Biochemist: The target is the CpXC domain-containing protein from Thermococcus sp. 21S7: MSSSFVECKILSIKVPVKCLKCGNTFEVDAWIADEQTTEIKDMGPEVQRIIEYDGECPKCGNHLYFEIYSWEYPPGFLEEIEIDHKEGIDFT

The starting nanobody, numbered sequentially along its chain, is: QVQLVESGGGLVQAGGSLRLSCAASGSVSTLPSWGWYRQAPGKQRELVAAINSDGDIAYADSVKGRFTLSRDNAKNTVYLQMNSLKPEDTAVYYCNVVSIVNYWGQGTQVTVSS

This is the structural model for those sequences.
């Protein structure tokens, strides 16, 4: 631990969505707001992430927001997605 | 709208083989993650094998060398070839597709008798 700062990779995930106001479908770049190991299981760590997006529909300007949880297990594999909250948007 | 249909389960003698299929109806997002899980009575559901969007495959230690996962993207189908089956492989096997939305099949029973 010789360095107090490590280059942070802002991980973004392309998420296909639909604007509920105008029906436009497009991809957004959602960001990882939090990340933690929830458990060490048989095939390695399970990592939970909070994935968020806050923006506007490019066609109509409608406010779009979501917060979802993801679990990665084993490393490199999506295990589960859970939608915590969404506004103005649906997933396609 | 995606529906997953598992097939290929059944009763088999120890040492035998079965091939499970999971077919997705409708369009899933590009390069989804697929998984096979199993659950025996009184036990927690466990991951058996998975394939990610990059095509990497992972197996639980208990099935390595005996089970082989494969994917046919043209048919939106994954397969689990199960060889050298043991009574402890007895479980309901579930197919799962994970992208931004979780899809689960109804499960297919695999029973391995001694």

Structural biologist: Every structure and binding outcome here is a prediction from a modelled interface, not a measurement.

Biochemist: The first trial is S33L, in the binder's CDR1. How does it fare?

Structural biologist: It ranks far worse. Ser33 only grazes target Leu78, and with leucine the binder cannot be placed reliably. There may be little room for a bigger side chain. The starting design remains the incumbent.

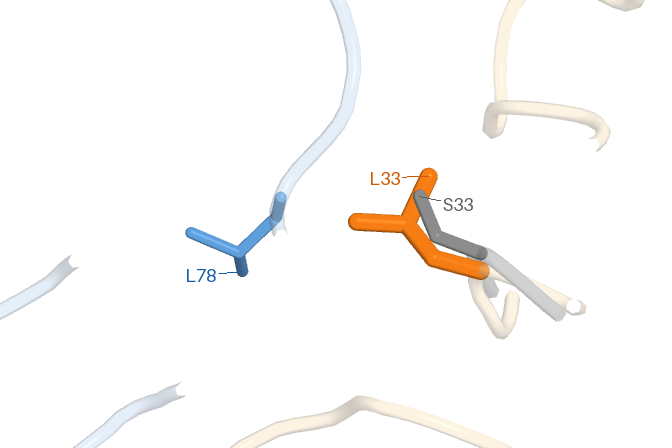
S33L beside target Leu78, with the old side chain gray, the new one orange and the target's residues blue. Each close-up shows one of several predicted models, with close polar atoms joined by dashes; the text goes by what most predictions agree on, which may be fewer bonds.

Biochemist: What about N102R, in CDR3?

Structural biologist: That is a predicted gain, and it becomes the incumbent. Asn102 packs against target Glu80 and Ile81 and hydrogen-bonds to the Ile81 backbone. Arginine bonds to the Glu79 backbone instead and adds a salt bridge to Glu80, so charge pairing probably helps. Elsewhere, binder Ala60 picks up target Met43, and binder Ile100 picks up Ile81 and Ile83.

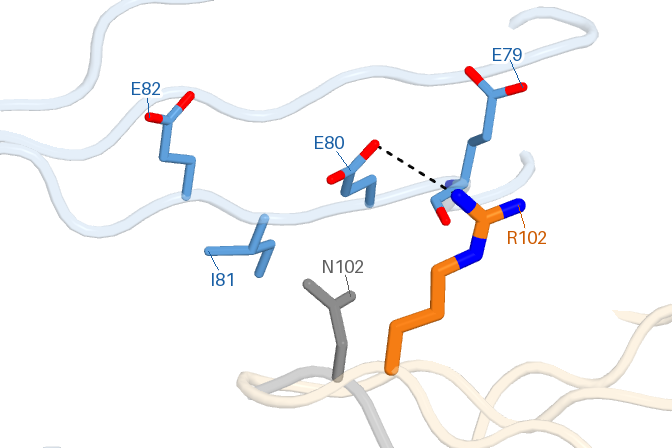
N102R with target Glu79, Glu80, Ile81 and Glu82.

Biochemist: And I51Y with N52K, in CDR2?

Structural biologist: The pair underperforms badly in silico. Ile51 hardly meets target Phe77, whereas Asn52 rests against that ring and hydrogen-bonds to the Gly76 backbone. The variant gives no dependable complex, so neither replacement can be singled out.

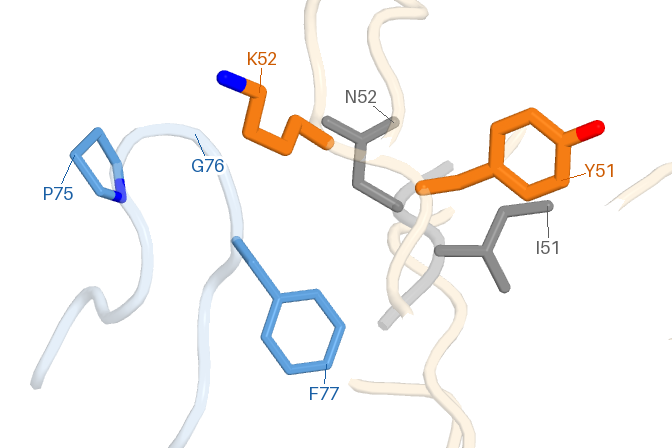
I51Y and N52K near target Pro75, Gly76 and Phe77.

Biochemist: How do S33P in CDR1 and A50L in CDR2 do?

Structural biologist: They bring a large predicted loss. In the incumbent, Ser33 lies against target Leu78 and Ala50 against Phe77; afterwards, the binder's placement is uncertain. Proline could distort the loop, or leucine could crowd the ring.

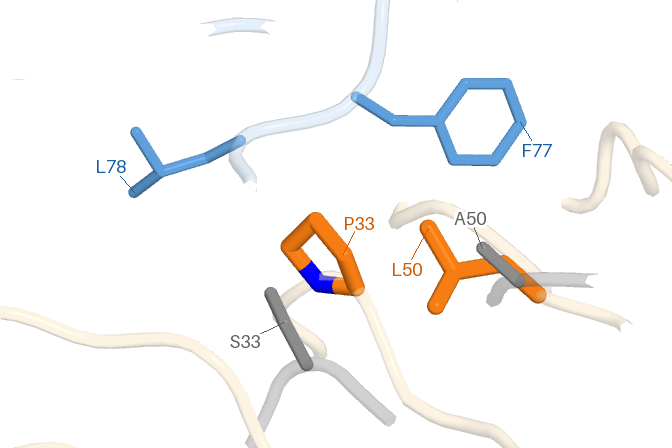
S33P and A50L beside target Phe77 and Leu78.

Biochemist: What happens with D56G and A58H, both in CDR2?

Structural biologist: This trial ranks far worse. Both original residues touch target Phe77, and no trustworthy arrangement emerges once they change. Glycine removes a packing side chain, while histidine may fit poorly where alanine sat.

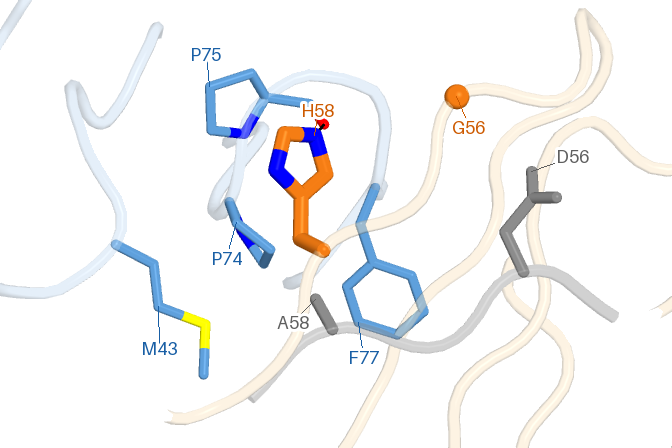
D56G and A58H with target Met43, Pro74, Pro75 and Phe77.

Biochemist: And V98R, in CDR3?

Structural biologist: The predicted loss is large. Val98 lies along target Leu78, Glu79 and Glu80. Arginine adds hydrogen bonds to the backbones of Tyr73, Leu78 and Glu79 but gives up Glu80, and binder Asp56 leaves target Phe77. These contacts don't readily explain so large a drop; perhaps burying a long, charged side chain costs more than the bonds repay.

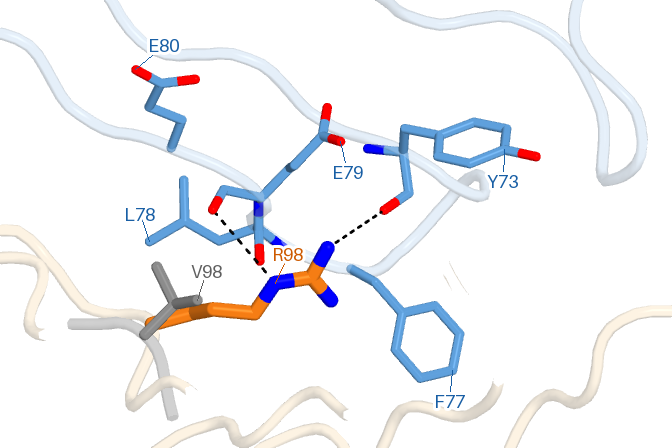
V98R among target Tyr73, Phe77, Leu78, Glu79 and Glu80.

Biochemist: What comes of L31Y in CDR1 with S99W in CDR3?

Structural biologist: Together they outperform the incumbent in silico, and both are kept. Leu31 has no lasting contact, but tyrosine meets target Pro16 and hydrogen-bonds to Glu27. Ser99 merely brushes target Leu78 and Ile81, while tryptophan covers both, reaches Val15 and Pro16, and bonds to the Thr92 backbone. Each aromatic offers a broad face plus a polar group, which plausibly suits this largely hydrophobic patch. Binder Ser33 also gains a hydrogen bond to the target's Leu78 backbone, and binder Ala58 meets target Pro74.

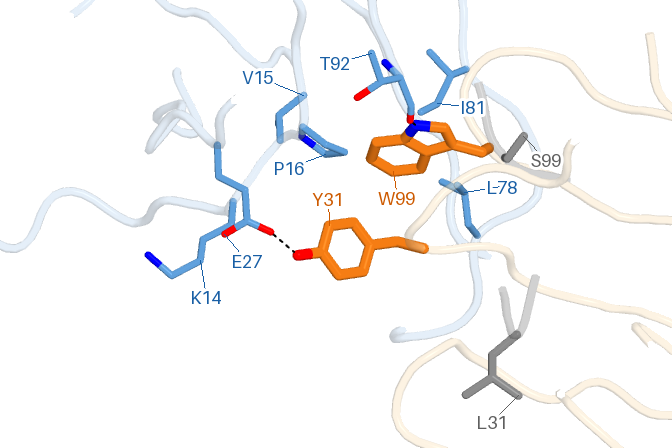
L31Y and S99W with target Val15, Pro16, Glu27, Leu78, Ile81 and Thr92.

Biochemist: What about Y31K and W99F, at those same positions?

Structural biologist: They rank far worse. Lys31 holds neither target Pro16 nor Glu27, and Phe99 only skims Leu78 and Ile81. Binder Ile100 also loses target Ile83. Phenylalanine lacks tryptophan's reach and hydrogen-bond donor, though either replacement could drive the loss.

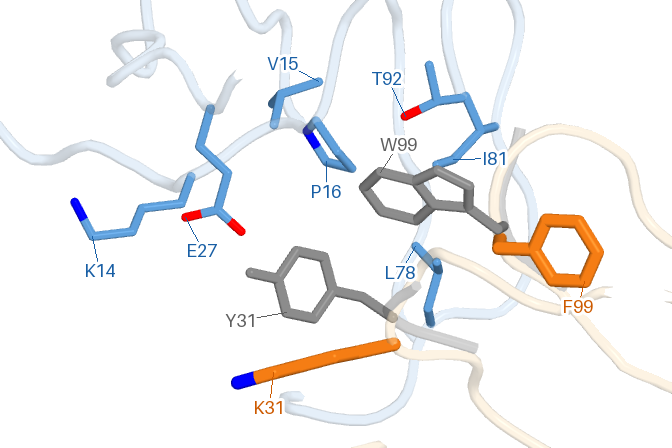
Y31K and W99F with target Pro16, Glu27, Leu78, Ile81 and Thr92.

Biochemist: And T30K in CDR1 with W99S?

Structural biologist: That gives a large predicted loss. Thr30 sits against target Pro16, whereas lysine scarcely reaches Pro16 or Thr92. Ser99 keeps only glancing contact with target Leu78 and Ile81, presumably leaving the patch uncovered. Binder Arg102 also loses its backbone hydrogen bond to target Glu79.

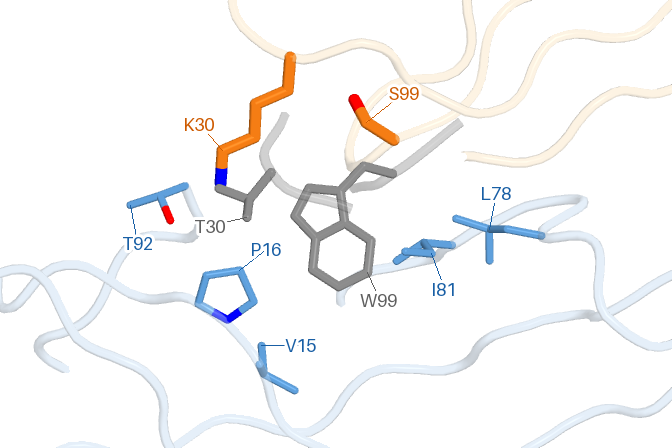
T30K and W99S near target Val15, Pro16, Leu78, Ile81 and Thr92.

Biochemist: How does Y59I in CDR2 do with W99R?

Structural biologist: The variant underperforms heavily in silico. Position 59 grazes target Met43 either way, but Arg99 retains only Pro16 from tryptophan's target partners. A charged group seems a poor cover for that surface, although the trial doesn't isolate it. Binder Ser33 loses its hydrogen bond too.

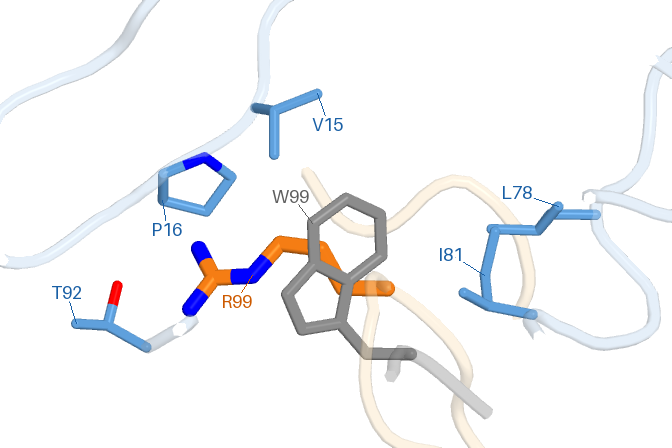
W99R with target Val15, Pro16, Leu78, Ile81 and Thr92.

Biochemist: What about P32A in CDR1 and D56V in CDR2?

Structural biologist: This pair ranks better and is carried forward. Neither residue at 32 steadily touches the target, and Val56 meets target Phe77 as aspartate does. Binder Ala58 even loses target Pro74, so the contacts don't explain the gain. Valine may suit the nonpolar ring better than a carboxylate does, or alanine may relax CDR1.

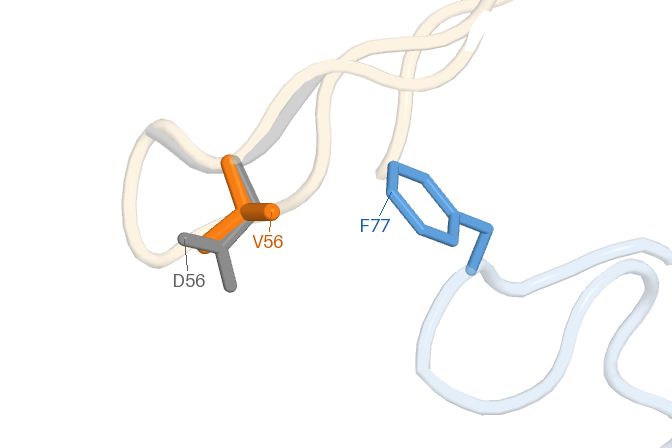
D56V beside target Phe77.

Biochemist: And Y31I with S33P, in CDR1?

Structural biologist: A large predicted loss follows. Ile31 gives up target Pro16 and Glu27. Pro33 still touches target Leu78 but, having no donor, cannot hydrogen-bond to its backbone. Binder Val98 also slips off target Glu79 and Glu80. The lost polar bonds may help position the binder.

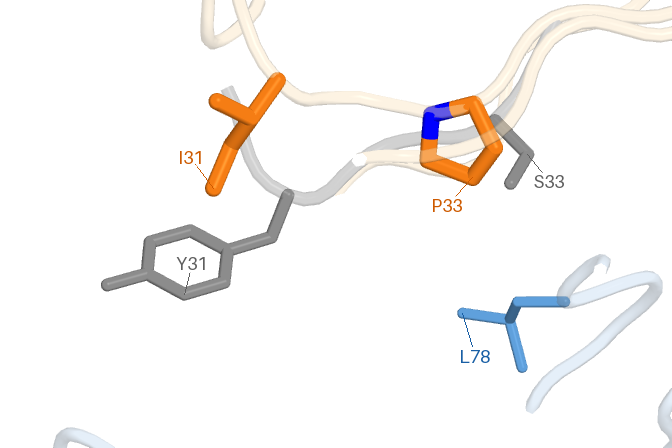
Y31I and S33P near target Leu78, with the old binder laid onto the new pose.

Biochemist: How do I51R and N52T fare in CDR2?

Structural biologist: They rank worse. Position 51 remains at the fringe of target Phe77. Thr52 keeps asparagine's packing on that ring but loses the bond to the Gly76 backbone, a plausible cause, though Arg51 may contribute.

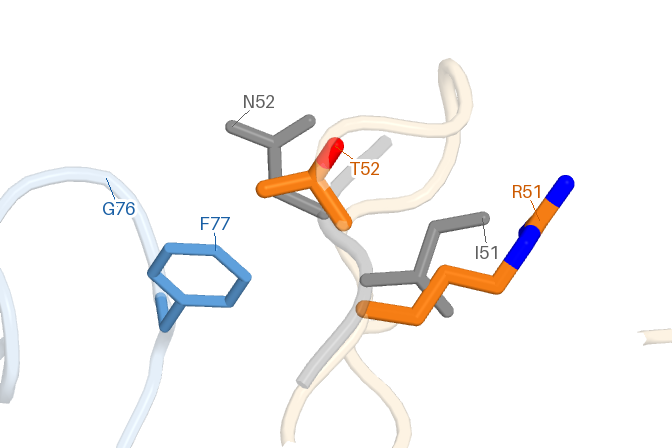
I51R and N52T beside target Gly76 and Phe77.

Biochemist: What happens with Y31Q in CDR1 and A58F in CDR2?

Structural biologist: The result is a predicted loss. Gln31 trades target Pro16 and Glu27 for packing and a backbone hydrogen bond at Lys14. Phe58 adds target Met43 and Pro74 to Phe77, but the binder's framework contacts shift: Leu47 moves from target Tyr73 to Pro74, and Ala60 loses Met43. The new contacts apparently don't make up for the old.

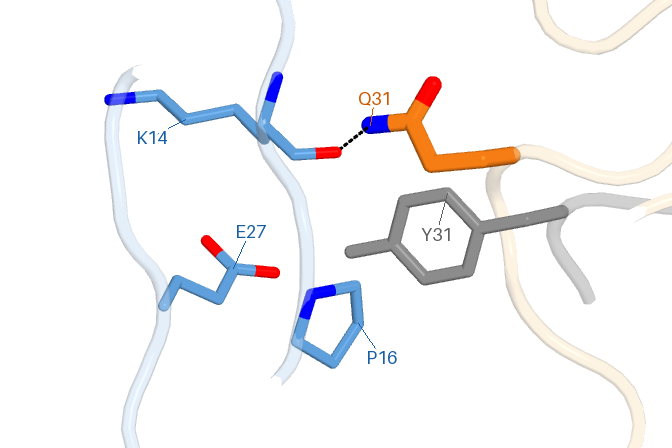
Y31Q with target Lys14, Pro16 and Glu27.

Biochemist: And S33M in CDR1 with I51T in CDR2?

Structural biologist: That design ranks far worse. Met33 touches target Phe77 as well as Leu78 but forfeits serine's bond to the Leu78 backbone, while Thr51 stays peripheral. Binder Val98 also loses target Glu80. Alongside the leucine and proline trials, this suggests position 33 prefers something small and polar.

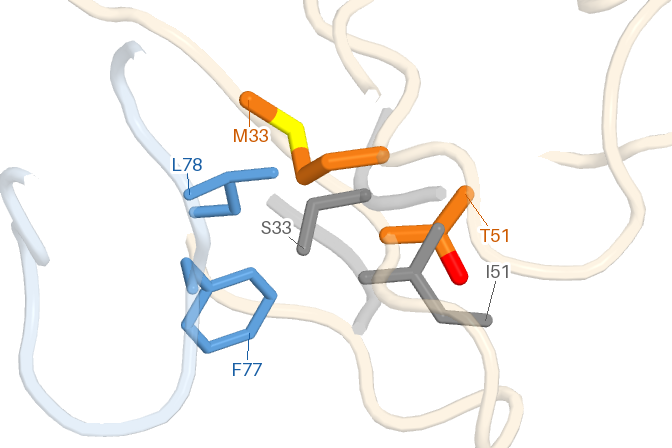
S33M and I51T near target Phe77 and Leu78.

Biochemist: What about I51L with N52W, in CDR2?

Structural biologist: They underperform severely in silico. No reliable complex remains to inspect, but tryptophan may be too bulky where Asn52 fits against target Gly76 and Phe77. Leucine's share is unknown.

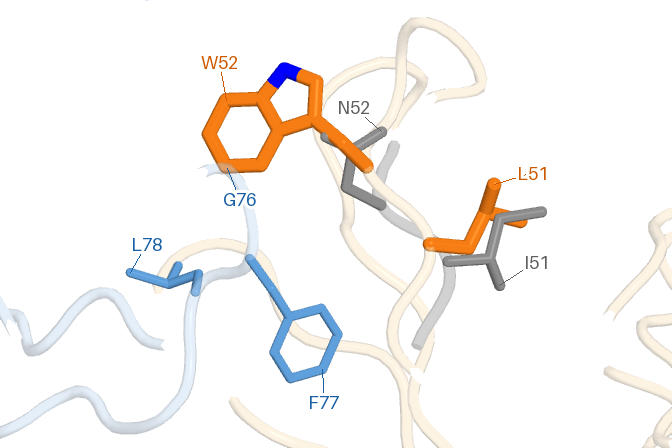
I51L and N52W with target Gly76, Phe77 and Leu78.

Biochemist: Which design is best overall?

Structural biologist: The one carrying L31Y, P32A, D56V, S99W and N102R. It ranks far better than the start, with a confidently modelled interface: QVQLVESGGGLVQAGGSLRLSCAASGSVSTYASWGWYRQAPGKQRELVAAINSDGVIAYADSVKGRFTLSRDNAKNTVYLQMNSLKPEDTAVYYCNVVWIVRYWGQGTQVTVSS

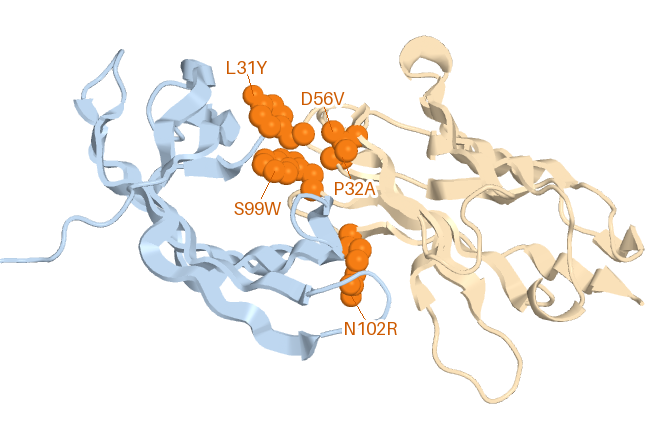
The final complex, with the target pale blue, the binder pale orange and side chains that differ from the start as orange spheres.

Biochemist: So what does this target want from a binder?

Structural biologist: The predictions favor hydrophobic packing secured by hydrogen bonds, often to the target's backbone. Binder Trp99 spans target Pro16, Leu78 and Ile81, while binder Tyr31 links target Pro16 and Glu27, so large aromatics with a polar group appear to suit both positions. Binder Ile100 adds nonpolar contact with target Ile81, Ile83 and Phe91, and binder Arg102 supplies a positive partner for target Glu80.

Around target Phe77, they favor compact binder residues: Ala50, Val56 and Ala58. Binder Asn52 and Ser33 bond to the target backbone on either side, at Gly76 and Leu78.

They disfavor bulk or proline at binder position 33, arginine in place of Val98, and designs that surrender Tyr31, Asn52 or Trp99 or enlarge the alanines beside target Phe77. Only S33L, V98R and N102R appear alone, so the other preferences are inferences from paired replacements.